# Design review of a nanobody against a CoA-binding domain-containing protein

The target was a CoA-binding domain-containing protein from Pseudomonadota.

Target sequence: MTDQTSNKDLTAILTTNRRIALVGASAKPDRPSYGVMKFLLNHGYEVIPVNPTLAGTEIHGRRVVATLAEAAPFDMLDLFRRPTEVLAPVREAIQLGAKTIWMQLGVINEDAAHEAENAGLTVIMNRCPAIEIPRLHISGPTP

Starting nanobody, numbered sequentially along the chain: QVQLQESGGGLVQAGGSLRLSCAASGNISSNNLMGWYRQAPGKEREFVAAITGGGITAYADSVKGRFTISRDNAKNTVYLQMNSLKPEDTAVYYCASNYYIYWGQGTQVTVSS

A model of the two together, with the target as the first chain:
């Protein structure tokens, strides 16, 4: 694990960040983003799926938007992209006023993390809410 | 579609052990998150353990050190080794797959004092 975020800090992030822009959204049931999106919806998060190719369709009953700007405002950017592809959406999330960058399992980009941290955002790398939320006994976001 | 079949439940004395199995069939990716939940009578279903395709595990505090989750990716099967069982572990144990989208029918575990 490349980040040093404490259980206390993870709990605070997952209870206070309610609106999530999910980049790398997929309609294929065997893809991690499909399952994680459903998990987050079931736990009371407002998830906006972002995928230019699928824009205008629905995933788990949520309309897919083409761009991250269309998902704004949001608290958290949730990234299901190759590590080499995360810098641009991280920079967009900074400009759009996000609080947290969450890079999923296998997604590690130290340069993007440093840019976000320097801009005052919280960065989580190489973690999954579907693991952390049950492990930490989190019910979901608070109002 | 994914089909999940649990097995290995039963009656056991406190302090004893059981090993649960959950075989998955259908369209399973190697990145699939699998896990176990349990539900005692009159209670909500609660998390027990989870394992990723890459072998990262997570456990509820109530079972740490007593239960071990493992998986055999070639067989699409997840296992729960339950040691040092207590009466409060009595529940129907459910296997879940694909980030808890698919659920098995459950297997009863009863721990007598």
């Amino acid at each position: 694990m490349t980040d040093q975020t404490s259980n206390k800090d993870l709990t605070a992030i997952l209870t206070t960040n309610r609106r999530i822009a999910l980049v790398g959204a997929s309609a294929k049931p065997d893809r991690p983003s499909y399952g994680v999106m459903k998990f987050l919806l079931n736990h009371g998060y407002e998830v906006i799926p972002v995928n230019p190719t699928l824009a205008g369709t629905e995933i788990h009953g949520r309309r897919v938007v083409a761009t991250l700007a269309e998902a704004a405002p949001f608290d958290m950017l949730d990234l299901f992209r190759r590590p080499t592809e995360v810098l641009a959406p991280v920079r967009e999330a900074i400009q759009l006023g996000a609080k947290t960058i969450w890079m999923q399992l296998g997604v590690i980009n130290e340069d993007a993390a440093h840019e976000a941290e320097n801009a005052g955002l919280t960065v989580i790398m190489n973690r999954c809410p579907a693991i952390e939320i049950p492990r930490l006994h989190i019910s979901g976001p608070t109002p | 579609q994914v089909q999940l079949q649990e097995s290995g439940g039963g009656l056991v004395q406190a302090g004893g052990s059981l090993r649960l199995s959950c075989a998955a069939s259908g369209n399973i990716s190697s990145n699939n998150l699998m896990g176990w939940y349990r539900q005692a009578p009159g209670k909500e279903r609660e998390f027990v353990a989870a394992i990723t395709g890459g072998g990262i595990t997570a456990y509820a505090d109530s079972v740490k050190g007593r239960f071990t989750i493992s998986r055999d990716n070639a067989k699409n099967t997840v296992y729960l080794q339950m040691n040092s069982l207590k009466p409060e572990d009595t529940a129907v144990y459910y296997c879940a797959s694909n980030y808890y989208i698919y659920w098995g029918q459950g297997t009863q575990v009863t721990v007598s004092s």

All structures here were modeled, and every binding outcome is a prediction drawn from them, not a measurement.

1. The first candidate changed the binder's tyrosine 102 to tryptophan, in CDR3. Its predicted hold on the target was looser. Neither ring made steady contact with the target, but the binder's Tyr100 lost its hydrogen bond to the backbone of target Ala130. The bulkier ring may have disturbed the loop without adding anything to the interface.

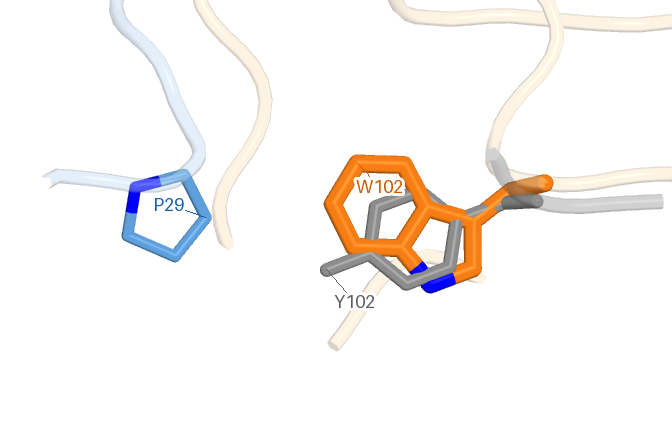
Tyrosine 102 to tryptophan near target Pro29, with the old side chain gray, the new one orange and the target's residues blue. Dashes in these pictures mark polar contacts in a single prediction; some don't hold up in repeat predictions, and the text doesn't count them.

2. From what the model said, replacing the binder's asparagine 98 with tryptophan, also in CDR3, likely diminished binding greatly. Asn98 had only grazed target Pro29 and Gly35. Trp98 lay against target Ala130 in a shifted pose, and the binder's Tyr37 met target Pro134. The large ring apparently could not fit without displacing the binder.

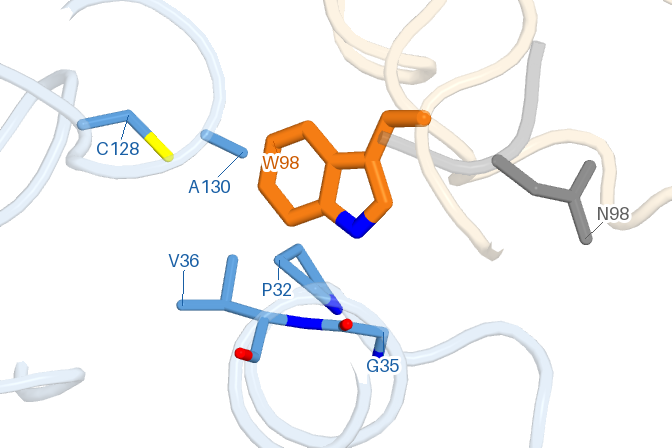
Asparagine 98 to tryptophan, with the old binder laid onto the new pose, near target Pro32, Gly35, Val36, Cys128 and Ala130.

3. The binder was altered from tyrosine 100 to aspartate, in CDR3. Its predicted grip was loosened severely. Tyr100 had rested on target Phe39 and hydrogen-bonded to the backbone of target Ala130, whereas this candidate could not be placed reliably. A short, charged side chain was probably a poor substitute for a ring on this nonpolar patch.

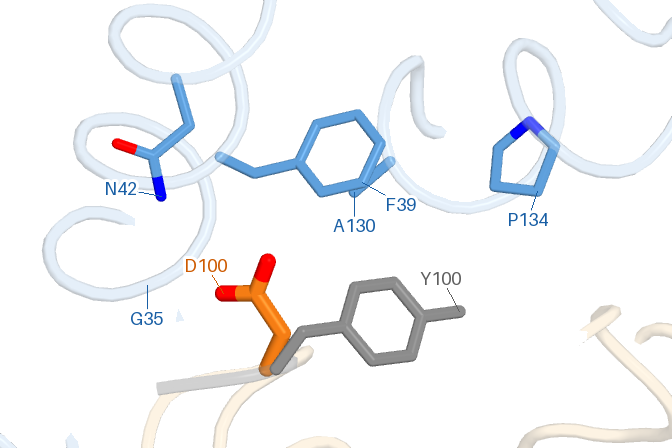
Tyrosine 100 to aspartate, with target Gly35, Phe39, Asn42, Ala130 and Pro134.

4. Calculations indicated that changing the binder's alanine 58 to leucine, in CDR2, strongly disfavored complex formation. Ala58 had sat at the fringe of target Ile131 and Arg135, and with leucine the model settled on no dependable arrangement. The light contact made by alanine may have reflected a tight space with no room for more.

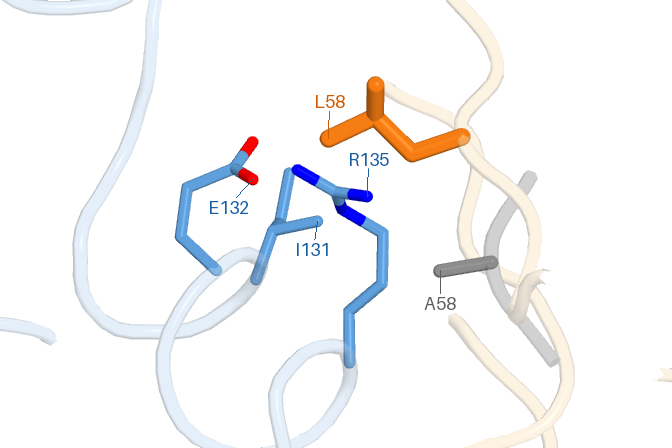
Alanine 58 to leucine, with target Ile131, Glu132 and Arg135.

5. Predicted affinity for the candidate changing the binder's tyrosine 100 to arginine went down. Arg100 still lay on target Phe39 and also reached target Pro134, but lacked the hydrogen bond to the Ala130 backbone. Its long chain offered some nonpolar surface, though evidently not enough to replace the ring and that bond.

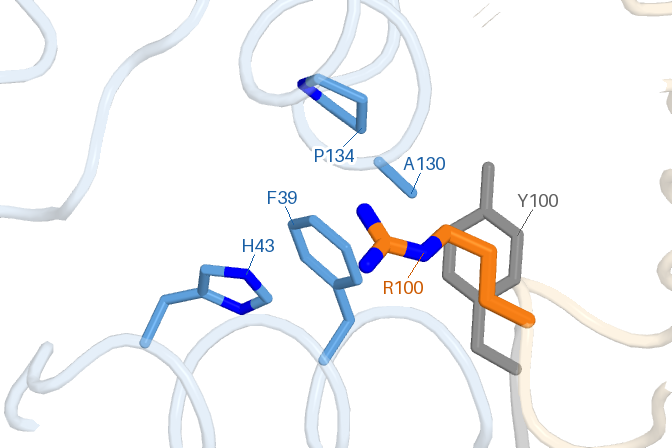
Tyrosine 100 to arginine, with target Phe39, His43, Ala130 and Pro134.

6. The computed consequence of changing the binder's tyrosine 100 to leucine was weakened binding. Leu100 contacted target Phe39 and Pro134, and the binder's Tyr37 also met Pro134, but the hydrogen bond to target Ala130 was again absent. Hydrophobicity alone seemed insufficient here.

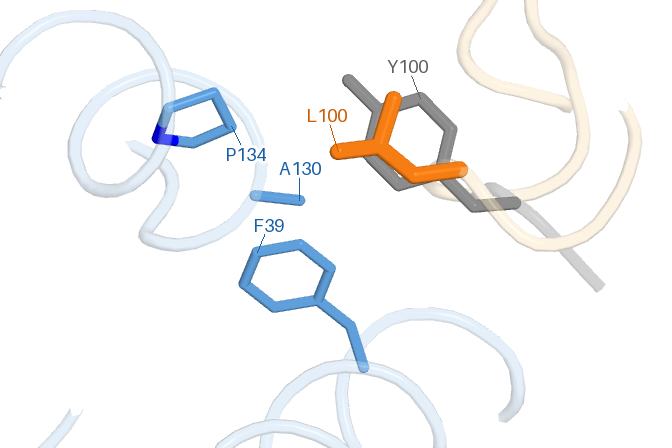
Tyrosine 100 to leucine, with target Phe39, Ala130 and Pro134.

7. The next replacement was the binder's tyrosine 99 to lysine, in CDR3. The modeled hold became far looser. Tyr99 had nestled against target Pro32, Gly35, Val36 and Ala130, while the lysine candidate had no trustworthy placement. A flexible, charged chain presumably could not fill this nonpolar site as a broad ring did.

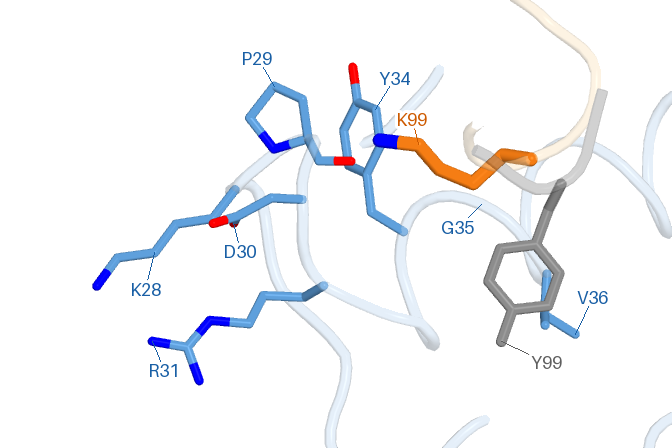
Tyrosine 99 to lysine, with the variant laid onto the earlier pose, near target Lys28 to Arg31 and Tyr34 to Val36.

8. According to the model, changing the binder's tyrosine 102 to asparagine likely had little effect on binding. Neither side chain engaged the target steadily, which suggested that the ring was dispensable. The starting design remained the running best.

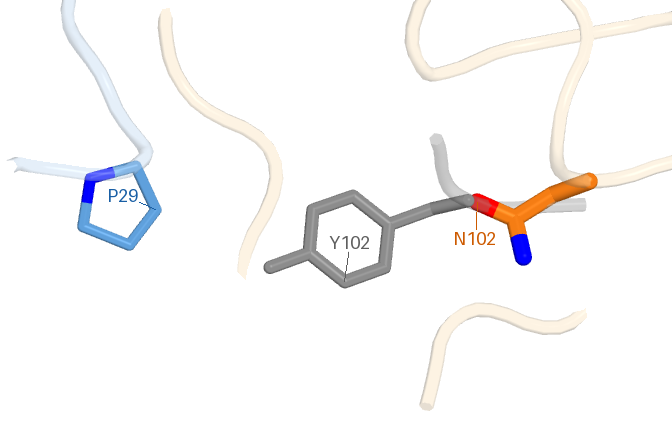
Tyrosine 102 to asparagine, with target Pro29.

9. The binder was altered from threonine 52 to serine, in CDR2. Its predicted grip tightened, and this candidate became the running best. Thr52 had brushed target Leu105 and Ile131, while Ser52 brushed only Leu105. The binder's Tyr100 gained packing against target Ala130, but its Tyr99 lost contact with that residue and its Ser29 with target Asp30. Removing a methyl group may have let the binder settle differently, though the contacts did not clearly explain the gain.

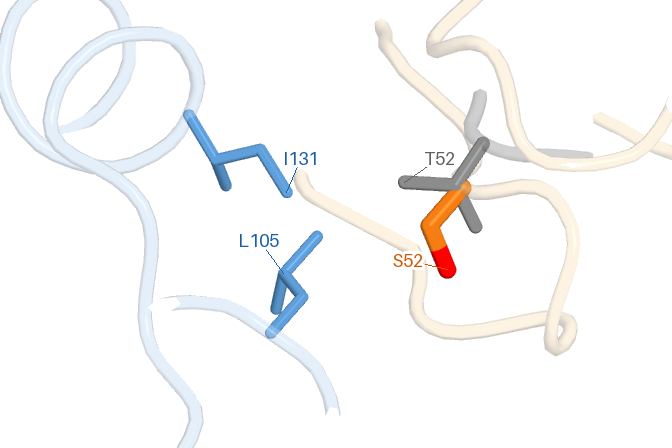
Threonine 52 to serine, with target Leu105 and Ile131.

10. Calculations indicated that changing the binder's isoleucine 101 to leucine, in CDR3, favored complex formation. In the running best, Ile101 had lain against target Tyr34 and Gly35. Leu101 kept those contacts and added target Lys38. Branching farther from the backbone plausibly gave it a better fit along this helix. The replacement was carried forward with Ser52.

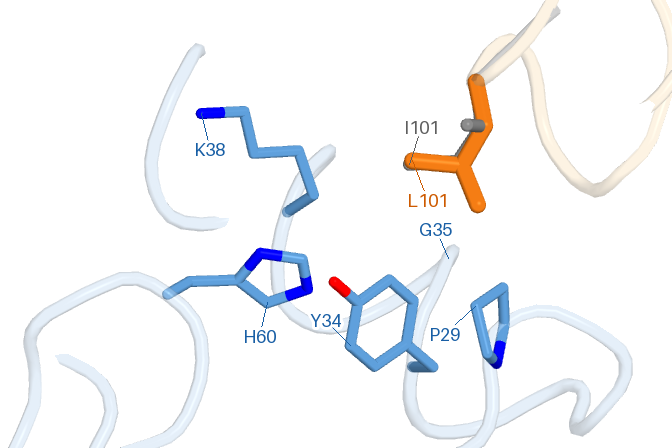
Isoleucine 101 to leucine, with target Pro29, Tyr34, Gly35, Lys38 and His60.

11. Predicted affinity for the candidate changing the binder's alanine 58 to glutamate fell sharply. Ala58 had by now been resting against target Arg135. Glu58 formed a salt bridge with that arginine and contacted target Ile131, but came close to the like charge of target Glu132. The binder's Asn32 also gained a hydrogen bond to the backbone of target Asp30, and its Tyr37 met target Pro134. Repulsion may have contributed, but the earlier result with uncharged leucine pointed to size as a shared problem.

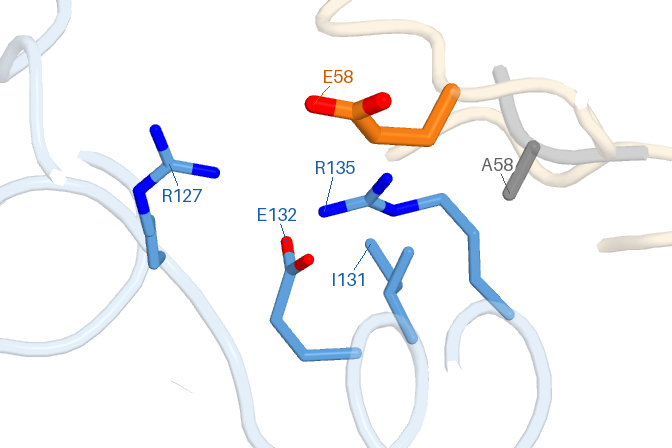
Alanine 58 to glutamate, with target Arg127, Ile131, Glu132 and Arg135.

12. The modeled consequence of changing the binder's tyrosine 99 to leucine was greatly weakened binding. Tyr99 had spanned target Pro32, Gly35, Val36 and Cys128, whereas Leu99 kept only Gly35 and Val36. The pose shifted, and the binder's Tyr100 lost its packing against target Ala130. Taken with the lysine result, this suggested that the site needed the reach and flat shape of the ring.

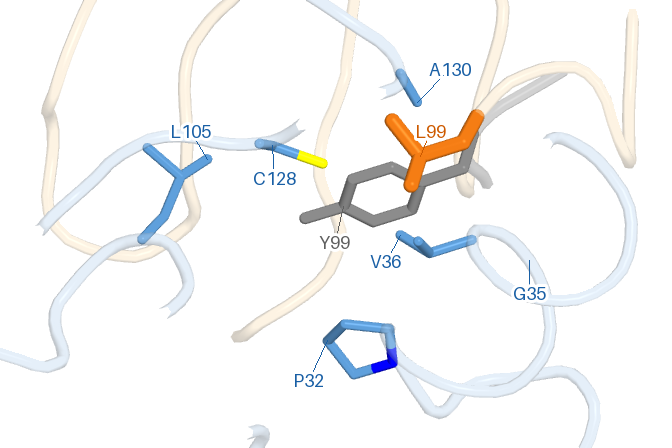
Tyrosine 99 to leucine, with target Pro32, Gly35, Val36, Leu105, Cys128 and Ala130.

13. Another replacement took the binder's alanine 58 to tyrosine. The predicted hold was much looser. Tyr58 leaned on target Ile131 in place of Arg135. The binder's Tyr37 gained contact with target Pro134 and its Tyr99 with target Ala130, while its Leu33 lost Ala130. Aliphatic, acidic and aromatic replacements had now all fared badly here, most simply explained by a lack of room.

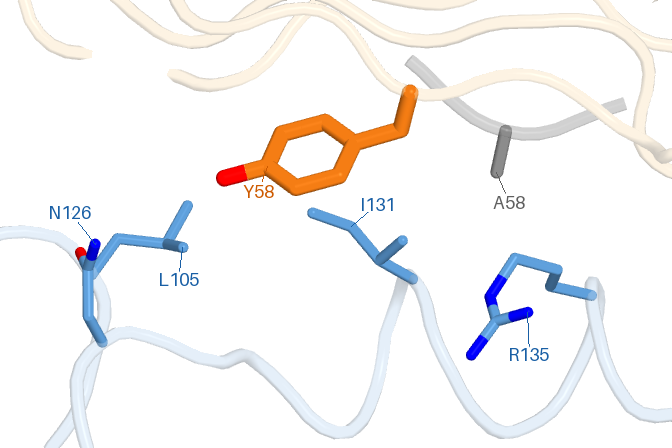
Alanine 58 to tyrosine, with target Leu105, Asn126, Ile131 and Arg135.

14. From what the model said, changing the binder's tyrosine 102 to proline likely reduced binding a great deal. Tyr102 had only skimmed target Pro29, while Pro102 met target Arg31 in a different pose altogether. Since asparagine had been tolerated, losing the aromatic ring was an unlikely cause. Proline restricts the backbone and lacks an amide hydrogen, so it may have reshaped CDR3.

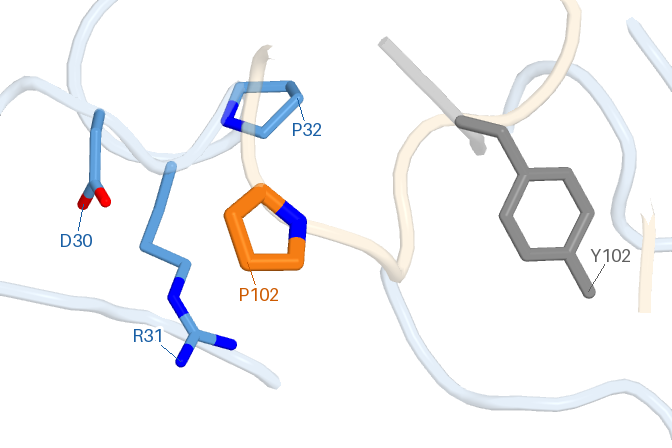
Tyrosine 102 to proline, with the old binder laid onto the new pose, near target Asp30, Arg31 and Pro32.

15. The binder was altered from tyrosine 100 to tryptophan. Its computed grip tightened, making this the running best. Trp100 gave up target Pro134 but kept the packing on target Phe39 and Ala130 and the hydrogen bond to the Ala130 backbone. Elsewhere, the binder's Ala50 gained contact with target Ile131, Ile56 with target Leu105 and Tyr99 with target Ala130, although its Leu33 lost Ala130. Like tyrosine, tryptophan combines an aromatic face with a hydrogen-bond donor, and its broader ring may have seated the binder better.

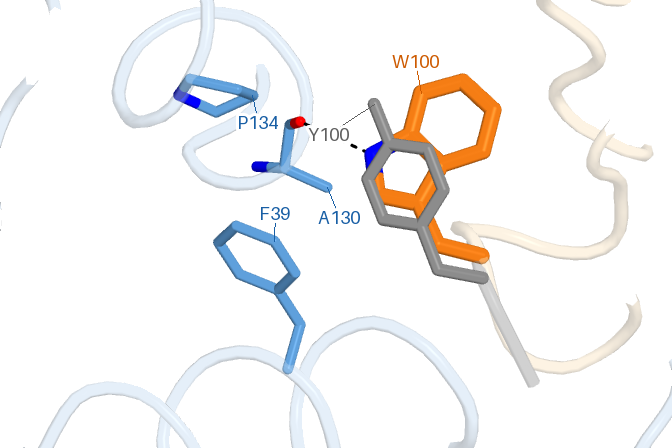
Tyrosine 100 to tryptophan, with target Phe39, Ala130 and Pro134.

16. Calculations indicated that changing the binder's isoleucine 56 to leucine, in CDR2, was roughly neutral toward complex formation. Both side chains lay against target Leu105, a contact that seemed indifferent to where the chain branched. The running best kept Ile56.

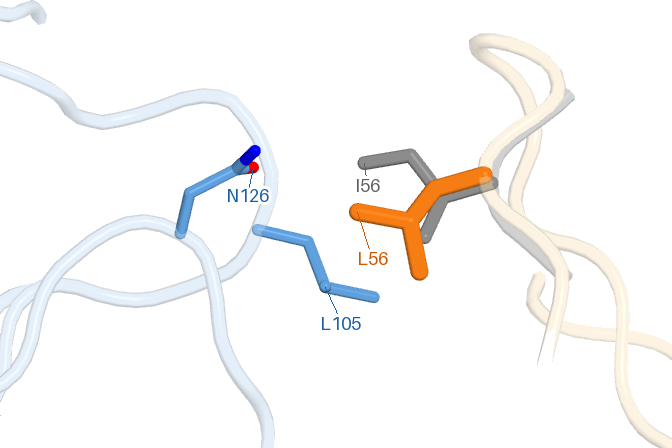
Isoleucine 56 to leucine, with target Leu105 and Asn126.

17. Predicted affinity for the candidate changing the binder's serine 52 to asparagine stayed about the same. Asn52 made fuller contact with target Leu105 than serine had, perhaps without benefit because a polar amide gains little from a nonpolar neighbor. Ser52 was retained.

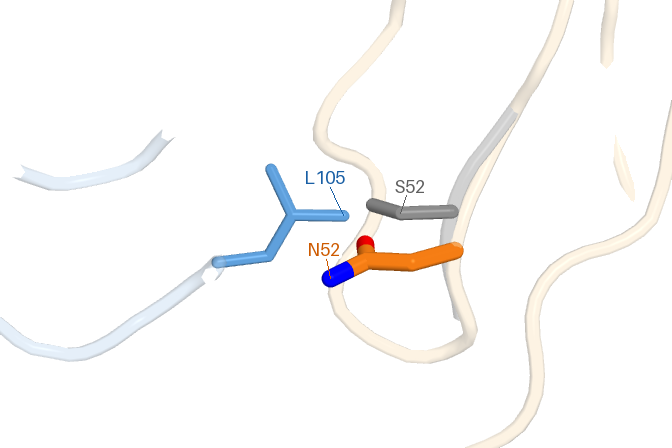
Serine 52 to asparagine, with target Leu105.

The best design overall was candidate 15, which combined threonine 52 to serine, isoleucine 101 to leucine and tyrosine 100 to tryptophan. It was predicted to bind far better than the starting nanobody, and its interface was modeled with confidence.

Final sequence: QVQLQESGGGLVQAGGSLRLSCAASGNISSNNLMGWYRQAPGKEREFVAAISGGGITAYADSVKGRFTISRDNAKNTVYLQMNSLKPEDTAVYYCASNYWLYWGQGTQVTVSS

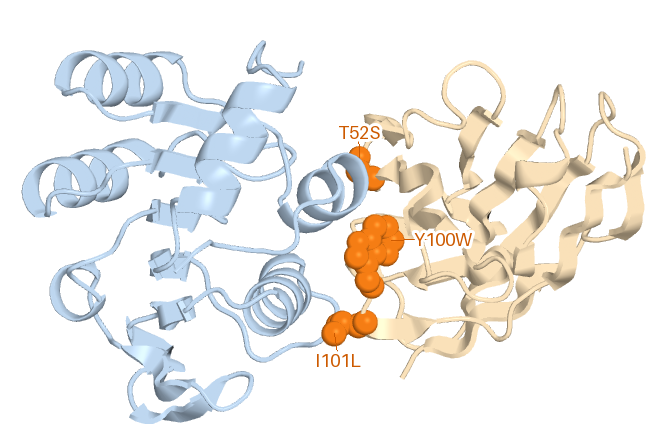
The whole final complex, with the target pale blue, the binder pale orange and the side chains that differ from the start as orange spheres.

The predictions favored a binder whose CDR3 covered the largely nonpolar surface around two helical stretches of the target, Pro32 to Phe39 and Ala130 to Arg135. Binder position 99 did best with tyrosine, spread across target Pro32, Gly35, Val36, Cys128 and Ala130. Position 100 called for an aromatic residue, preferably tryptophan, lying on target Phe39 and hydrogen-bonding to the Ala130 backbone. Position 101 preferred leucine to isoleucine against target Tyr34, Gly35 and Lys38.

Around this core, the binder's Leu33 and Ala50 met target Ile131, framework Phe47 lay on target Pro134 and Arg135, and Ser29 hydrogen-bonded to the backbone of target Asp30, though none of these positions was varied. Near target Leu105, the predictions accepted isoleucine or leucine at binder position 56, and serine or asparagine at 52.

They argued against enlarging the binder's Ala58, even for a salt bridge, and against charged or aliphatic side chains at 99 and 100, tryptophan at 98, and tryptophan or proline at 102. Added contacts were not a sufficient guide: binder Tyr37 gained its contact with target Pro134 only in candidates predicted to bind less well.